# Editing a nanobody against an ABC transporter ATP-binding protein

The target, from an Actinomycetes ABC transporter ATP-binding protein: MSIIASHISYSIGHNTILSDISLNAQSGDFIALTGPSGCGKTTLLSILGLLIRPEKGEVKINHRGSWSAENRRSFWRDRAAFIYQDYGVIDDESIAYNITLSHSKKVLNPSTPTGAKLHKILGSVGLDKMATLKAAVLSGGEKQRVGIARALWKDAKYIFADEPTASLDLANKELLLGLLQEATRNGSCVIVATHDDFLIQHCTKHLDLSQNTHLA

The starting nanobody, numbered sequentially along its chain: QVQLVESGGGLVQAGGSLRLSCAASGYTGSIDAMGWFRQAPGKEREGVAAMVSLIGLELYADSVKGRFTISRDKGKNTVYLQMDSLKPEDTATYYCAASLFFTNFKGMEHWGQGTQVTVSS

Folding the sequences together gives this model.
Amino acid sequence: MSIIASHISYSIGHNTILSDISLNAQSGDFIALTGPSGCGKTTLLSILGLLIRPEKGEVKINHRGSWSAENRRSFWRDRAAFIYQDYGVIDDESIAYNITLSHSKKVLNPSTPTGAKLHKILGSVGLDKMATLKAAVLSGGEKQRVGIARALWKDAKYIFADEPTASLDLANKELLLGLLQEATRNGSCVIVATHDDFLIQHCTKHLDLSQNTHLA
Amino acid sequence: QVQLVESGGGLVQAGGSLRLSCAASGYTGSIDAMGWFRQAPGKEREGVAAMVSLIGLELYADSVKGRFTISRDKGKNTVYLQMDSLKPEDTATYYCAASLFFTNFKGMEHWGQGTQVTVSS
Repeated sequence: MSIIASHISYSIGHNTILSDISLNAQSGDFIALTGPSGCGKTTLLSILGLLIRPEKGEVKINHRGSWSAENRRSFWRDRAAFIYQDYGVIDDESIAYNITLSHSKKVLNPSTPTGAKLHKILGSVGLDKMATLKAAVLSGGEKQRVGIARALWKDAKYIFADEPTASLDLANKELLLGLLQEATRNGSCVIVATHDDFLIQHCTKHLDLSQNTHLA
Repeated sequence: QVQLVESGGGLVQAGGSLRLSCAASGYTGSIDAMGWFRQAPGKEREGVAAMVSLIGLELYADSVKGRFTISRDKGKNTVYLQMDSLKPEDTATYYCAASLFFTNFKGMEHWGQGTQVTVSS
């Protein structure tokens, strides 16, 4: 299980954002993309997750390098989770729905296998007793924890997190780190775009993009 | 077939504001990004702003950064362009566009008919 990015370049107009960037990410890796704001961390993370196409180079995931719309959607649905600040949280739906994408009442019943799973996940992300609340009542930090819960619910093999500790206090940063480390111990590949030394010091690999910035 | 319909154009004095909207309909399930382009008379079409739908990633041309804001309705294929602090050089026909695998302002596959924005001095 791998992500291999080769000679990635990307620009917007005259602004070069990424120039000849390569990265090899494997199962169990916990990788930090580092550098100041605007250096291309989010852009590279988005390219690695197949959310945007690079101008040059290629991204291979499990040896697949050619990506149709259908293949990308299957990857996102079945194998990937994205922990981005505004990713996919539907304010008018329950927290349980935002995690499971199911309106089944069985996910609310802790006596069922799916209900027991959701109950455990909600406890581990600090959202216990909140399954039936609409996501609109959540803070930004709580919405990010919904993203983590969704990653755990689907057993995502690839986790892409953009500044996931932004707006978190220390207790919630420790919770997030523990969940991401557990995912890597279970064979997931975790890639974080971050400037937070708290996360960086616990990553197994680092890619510093500070020398890559031409504008920002 | 994807259909893109712009609205919200008009005449405004310099320093004023307008909000453009673009609704996508038809076969929209594969749209990856939506954006705004503009073309002034005698000039080439240029990218203004774009948004990658899944994560809400926003891109802006340098000439509009800080003045224009792209946004969307969650759960709908509708994007908006809030244009503040308008200048006479912003006068153009504004086009909505959509992409199936977004790179940047290049490679848009579907285009609207355009809406006129005129900024008077």

At the outset, CDR3 lay against the target's Y10–I12 strand and I52–E55 loop, and reached target R72 on a helix. CDR2 covered a hydrophobic patch including target L51, W76 and Y84, while CDR1 met target R72 and R73. All structures and binding outcomes here were computed, not measured.

## 1. L59R, F101L and N104G

The first candidate edited L59 in CDR2, which rested on target I12, and two CDR3 residues. F101 touched target I52, R53 and R72, while N104 touched target Y10 and hydrogen-bonded to S11 and E55.

Predicted recognition of the target was far poorer, so the starting design remained the current lead. No reliable complex emerged, and the damage could not be assigned to any one edit.

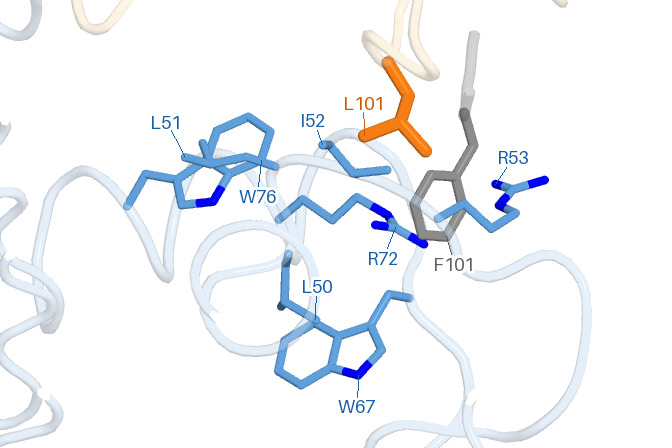
F101L, with the old side chain gray, the new one orange, and target residues including I52, R53 and R72 blue. The close-ups each come from a single predicted structure, whose polar contacts are dashed; the text goes by what most predictions agree on, which may be fewer bonds.

## 2. D32N, E58P and F101W

In CDR1, D32 formed a salt bridge with target R72. E58 in CDR2 had no lasting contact, and F101 lay against target I52, R53 and R72.

The binder bearing these edits was predicted to engage more tightly and became the current lead. W101 kept the phenylalanine's partners, added target L50 and W67, and hydrogen-bonded to the L50 backbone. N32 settled against target W76, P58 stayed out of contact, and CDR2 gained packing on target T42, L51 and F82 while leaving Y87. The larger indole, with its NH donor, plausibly helped, but this candidate alone could not separate the edits.

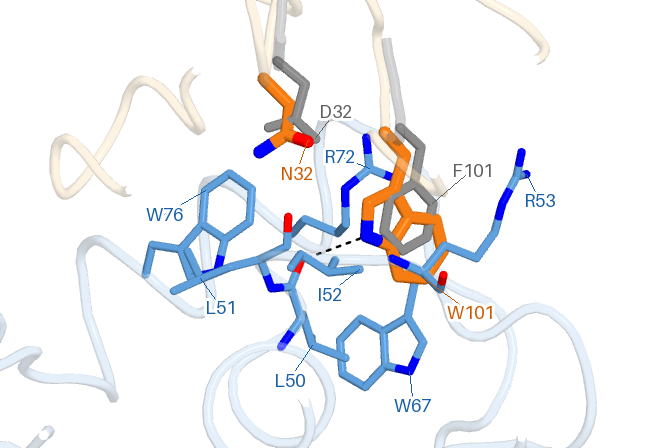
F101W and D32N with target L50, W67, R72 and W76.

## 3. F105M

This edit put methionine in place of a CDR3 ring that leaned on target I12. The sequence bound far more loosely in the prediction, without a dependable pose. A flexible chain probably could not supply the ring's flat, rigid surface.

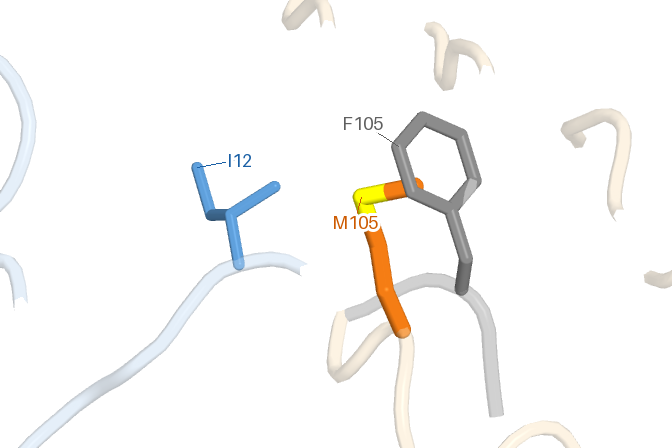
F105M beside target I12.

## 4. W101F, T103N and N104H

Within CDR3, W101 spanned the target's L50–R53 loop, W67 and R72. T103 hydrogen-bonded to target Y10 and R53, and N104 to target S11 and E55.

Next to the current lead, this variant was predicted to bind far worse. Its placement was uncertain, leaving the contribution of each edit unresolved.

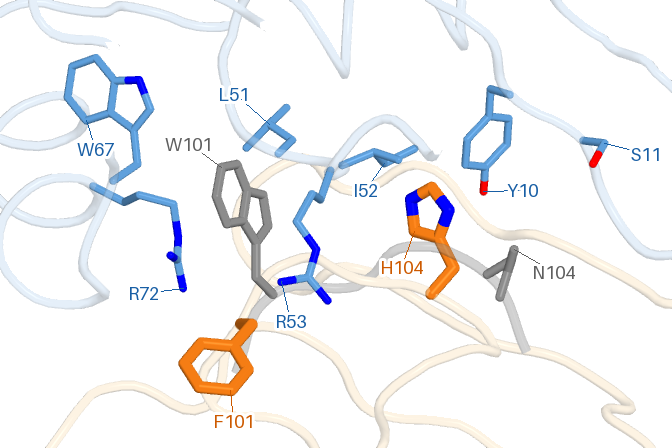
W101F and N104H laid onto the earlier pose, with target Y10, S11, R53 and W67.

## 5. I55H

I55 in CDR2 nestled against target L51, F82 and Y84. With histidine introduced, predicted affinity fell steeply and no convincing complex formed. A polar ring likely suited this greasy patch poorly.

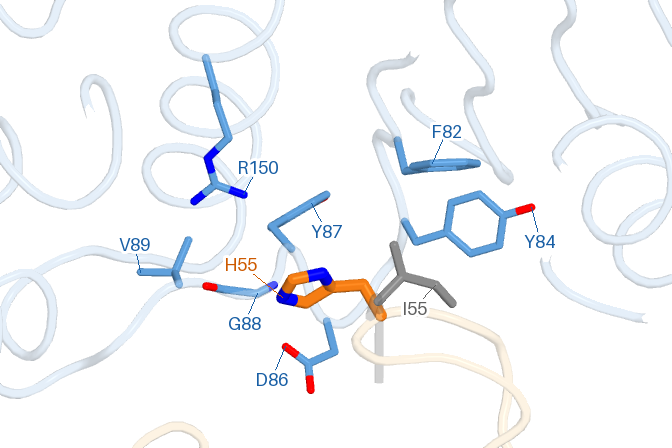
I55H laid onto the earlier pose, near target F82, Y84 and D86.

## 6. W101F

This candidate restored phenylalanine where W101 had bonded to the target's L50 backbone and touched W67, keeping binder N32 and P58. It was computed to bind much less strongly, with no settled pose. The tryptophan itself therefore mattered in this background, presumably because phenylalanine is smaller and its ring has no hydrogen-bond donor.

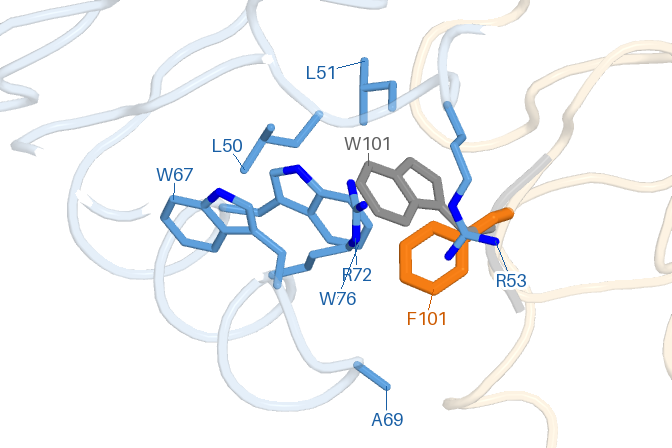
W101F among target L50, R53, W67 and R72.

## 7. T103D

Aspartate replaced the CDR3 threonine that touched target R53 and E55 and hydrogen-bonded to Y10 and R53. Modelled recognition was far poorer, and the binder could not be placed reliably. Repulsion from target E55 may have outweighed any attraction to R53.

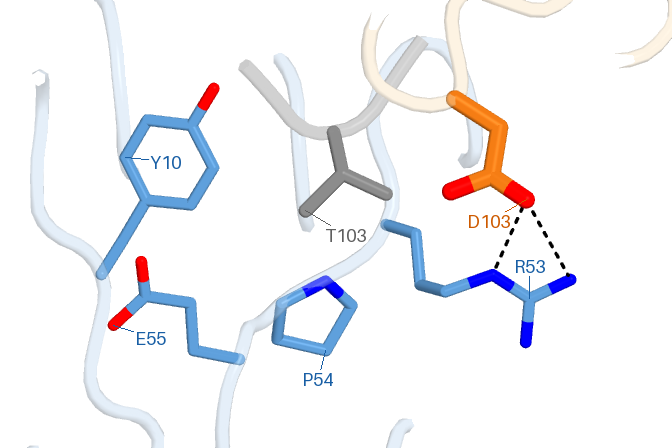
T103D near target Y10, R53 and E55.

## 8. L54F

L54 in CDR2 fitted against target L51, W76 and F82. The binder bearing phenylalanine was expected to engage far less tightly and found no clear pose. Since both residues are hydrophobic, size or shape was the likely problem.

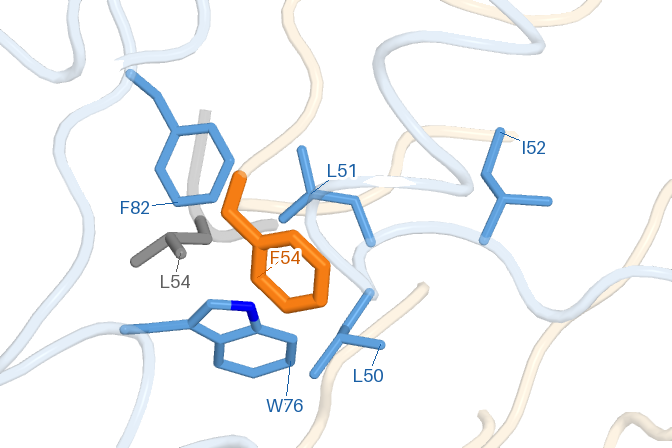
L54F laid onto the earlier pose, with target L51, W76 and F82.

## 9. V52W, L54R and W101E

Binder V52 and L54, both in CDR2, touched target L51, while W101 covered the neighbouring target L50 and I52. The edited sequence was predicted to bind far more loosely, with no trustworthy complex. Added bulk and charges at hydrophobic contacts were all plausible causes, though none was isolated.

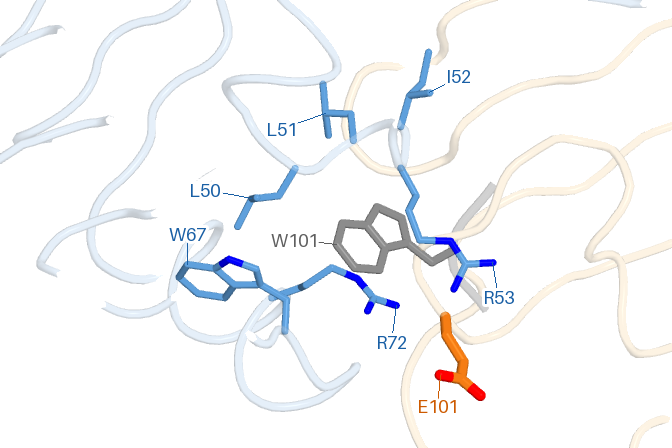
W101E laid onto the earlier pose, with target L50, I52, W67 and R72.

## 10. T103R

Arginine replaced T103, which sat against target R53 and E55 and bonded through its backbone to target Y10. This variant was predicted to bind better than the current lead and took its place.

R103 still touched target R53 and E55, but lacked the threonine's hydrogen bonds. New ones appeared elsewhere: binder N32 to the target L51 backbone, binder D62 to target N15, and binder N104 to the target G13 backbone. These, and perhaps attraction to E55, apparently outweighed the like charge of R53 nearby.

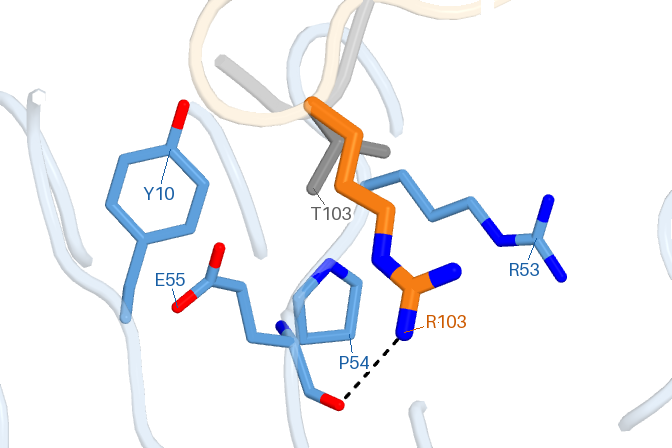
T103R with target Y10, R53, P54 and E55.

## 11. G29F

G29 in CDR1 only grazed target R73. With phenylalanine introduced, computed affinity fell sharply.

The ring did lie against R73, and binder L100 picked up target A69 and W76, but binder N32, D62 and L100 lost hydrogen bonds to the target. Replacing the flexible glycine may have shifted the loops, trading polar contacts for less useful packing.

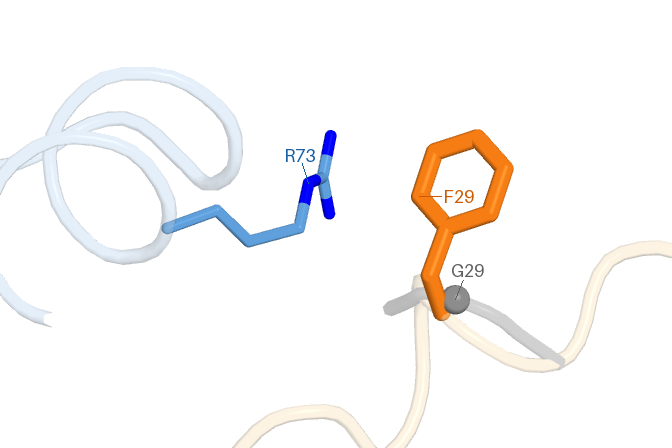
G29F beside target R73.

## 12. R103N

This edit shortened and neutralized the CDR3 side chain lying along target R53 and E55. The variant was predicted to bind much less strongly.

N103 touched only R53, and binder N32, L100 and W101 lost hydrogen bonds to the target. Arginine's reach toward E55 probably helped seat the wider interface.

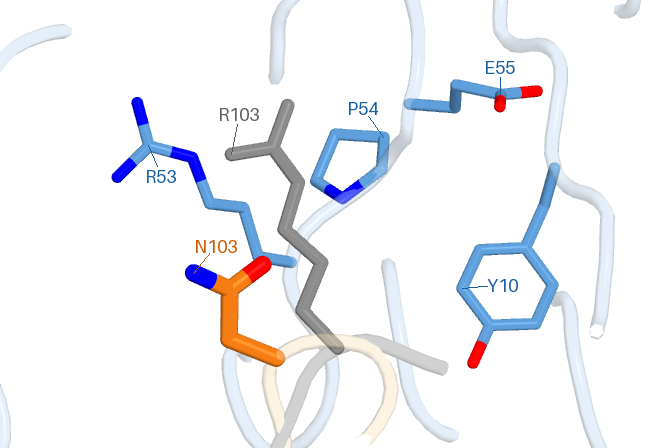
R103N with target R53, P54 and E55.

## 13. N104P

By now N104 in CDR3 hydrogen-bonded to target Y10, E55 and the backbones of S11 and G13. In the proline variant, predicted recognition was far poorer and the pose was unresolved. Proline has neither a backbone NH nor a side-chain amide, so it likely could not sustain that network.

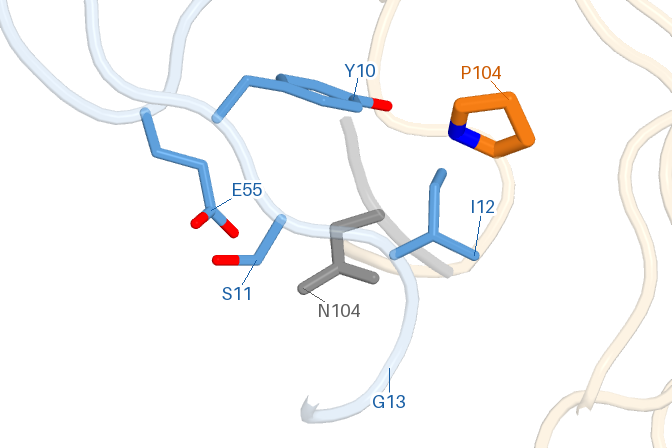
N104P laid onto the earlier pose, with target Y10, S11, G13 and E55.

## 14. I55D

Aspartate replaced the CDR2 isoleucine resting on target L51, F82 and Y84. This binder was modelled as engaging far less tightly, with no reliable placement. As with histidine, burying a polar group was probably costly, and target D86 may have added repulsion.

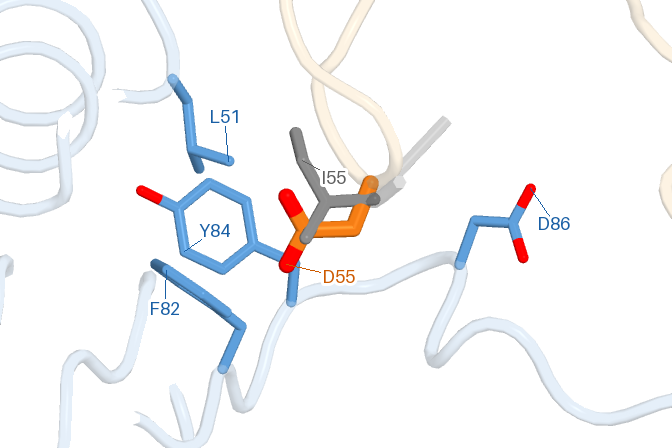
I55D laid onto the earlier pose, with target L51, F82, Y84 and D86.

## 15. S53L

S53 in CDR2 made no persistent contact with the target. The sequence containing leucine was predicted to bind more tightly and became the current lead.

L53 made no lasting contact either, so the contacts did not explain the gain. It may have steadied the loop carrying binder V52, L54 and I55.

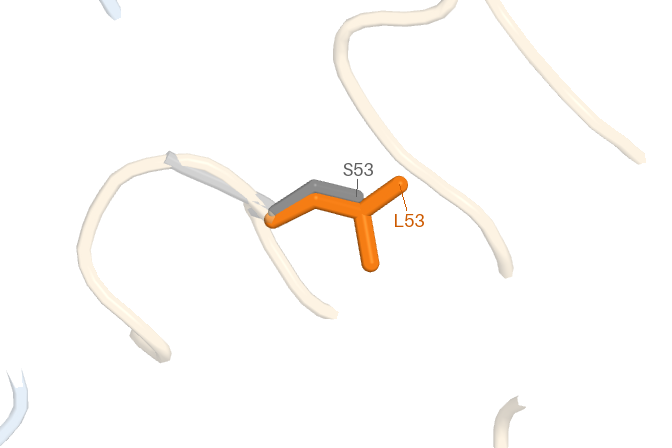
S53L, with no target residue close enough to be drawn.

## 16. N104V

Valine replaced the CDR3 asparagine bonded to target Y10, S11, G13 and E55. Next to the current lead, the variant was expected to bind far worse.

V104 merely rested on target Y10. Binder D62 and F105 gained packing, but binder S30, N32 and L100 lost hydrogen bonds. Hydrophobic contact seemingly could not substitute for the amide.

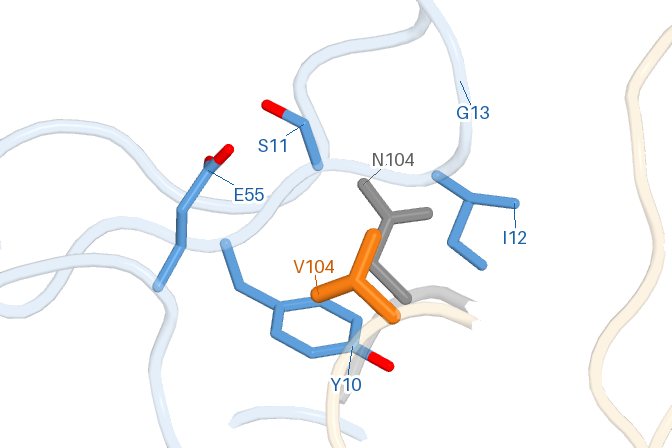
N104V with target Y10, S11, G13 and E55.

## 17. N104Y

This candidate put tyrosine where N104 linked the target's Y10–G13 stretch to E55. Predicted affinity fell steeply, and no credible pose remained. Although tyrosine can hydrogen-bond, its bulk and geometry probably could not reproduce the compact amide's network.

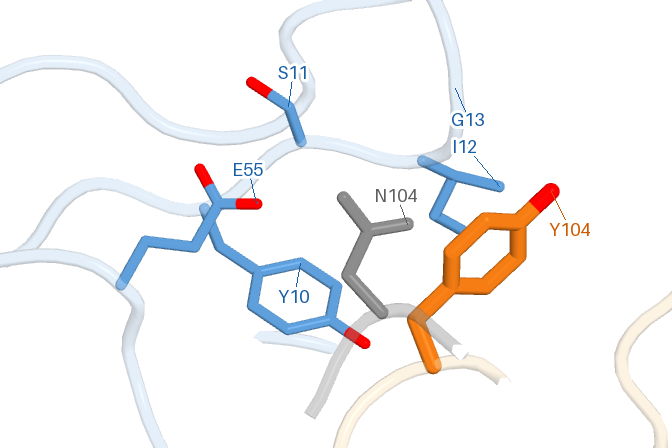
N104Y with target Y10, S11, I12 and E55.

## The best design and what the target wants

The best design was candidate 15, carrying D32N, S53L, E58P, F101W and T103R. It was predicted to bind far better than the start, with a confidently modelled interface.

Its sequence: QVQLVESGGGLVQAGGSLRLSCAASGYTGSINAMGWFRQAPGKEREGVAAMVLLIGLPLYADSVKGRFTISRDKGKNTVYLQMDSLKPEDTATYYCAASLWFRNFKGMEHWGQGTQVTVSS

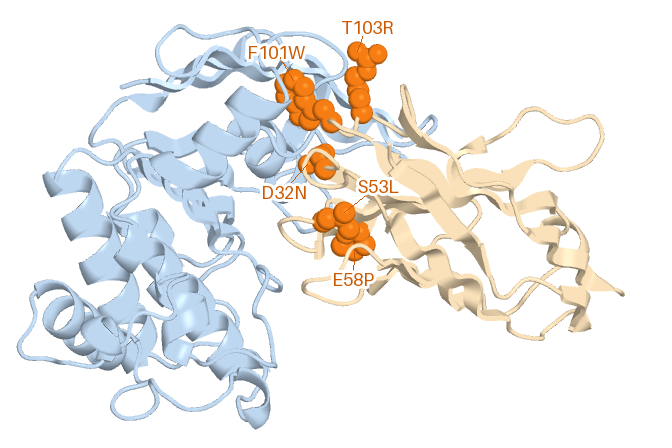
The final complex, with the target pale blue, the binder pale orange and side chains that differ from the start as orange spheres.

In CDR3, the predictions favored tryptophan at 101 to cover the target's L50–R53 loop and bond to its backbone, arginine at 103 to lie along target R53 and E55, and asparagine at 104 to link the target's Y10–G13 stretch to E55. Phenylalanine was preferred to methionine at 105.

In CDR2, they favored aliphatic L54 and I55 against target L51, W76, F82 and Y84, with leucine at 53 apparently helping indirectly. Salt bridges from binder R72 and K74 to target D86, and from binder K106 to target E55, persisted but were never tested by an edit.

The predictions argued against aromatic bulk at binder 29 or 54, polar residues at 55, a smaller ring at 101, aspartate or asparagine at 103, and every replacement tried at 104. Extra packing did not pay when it came at the cost of the interface's hydrogen bonds.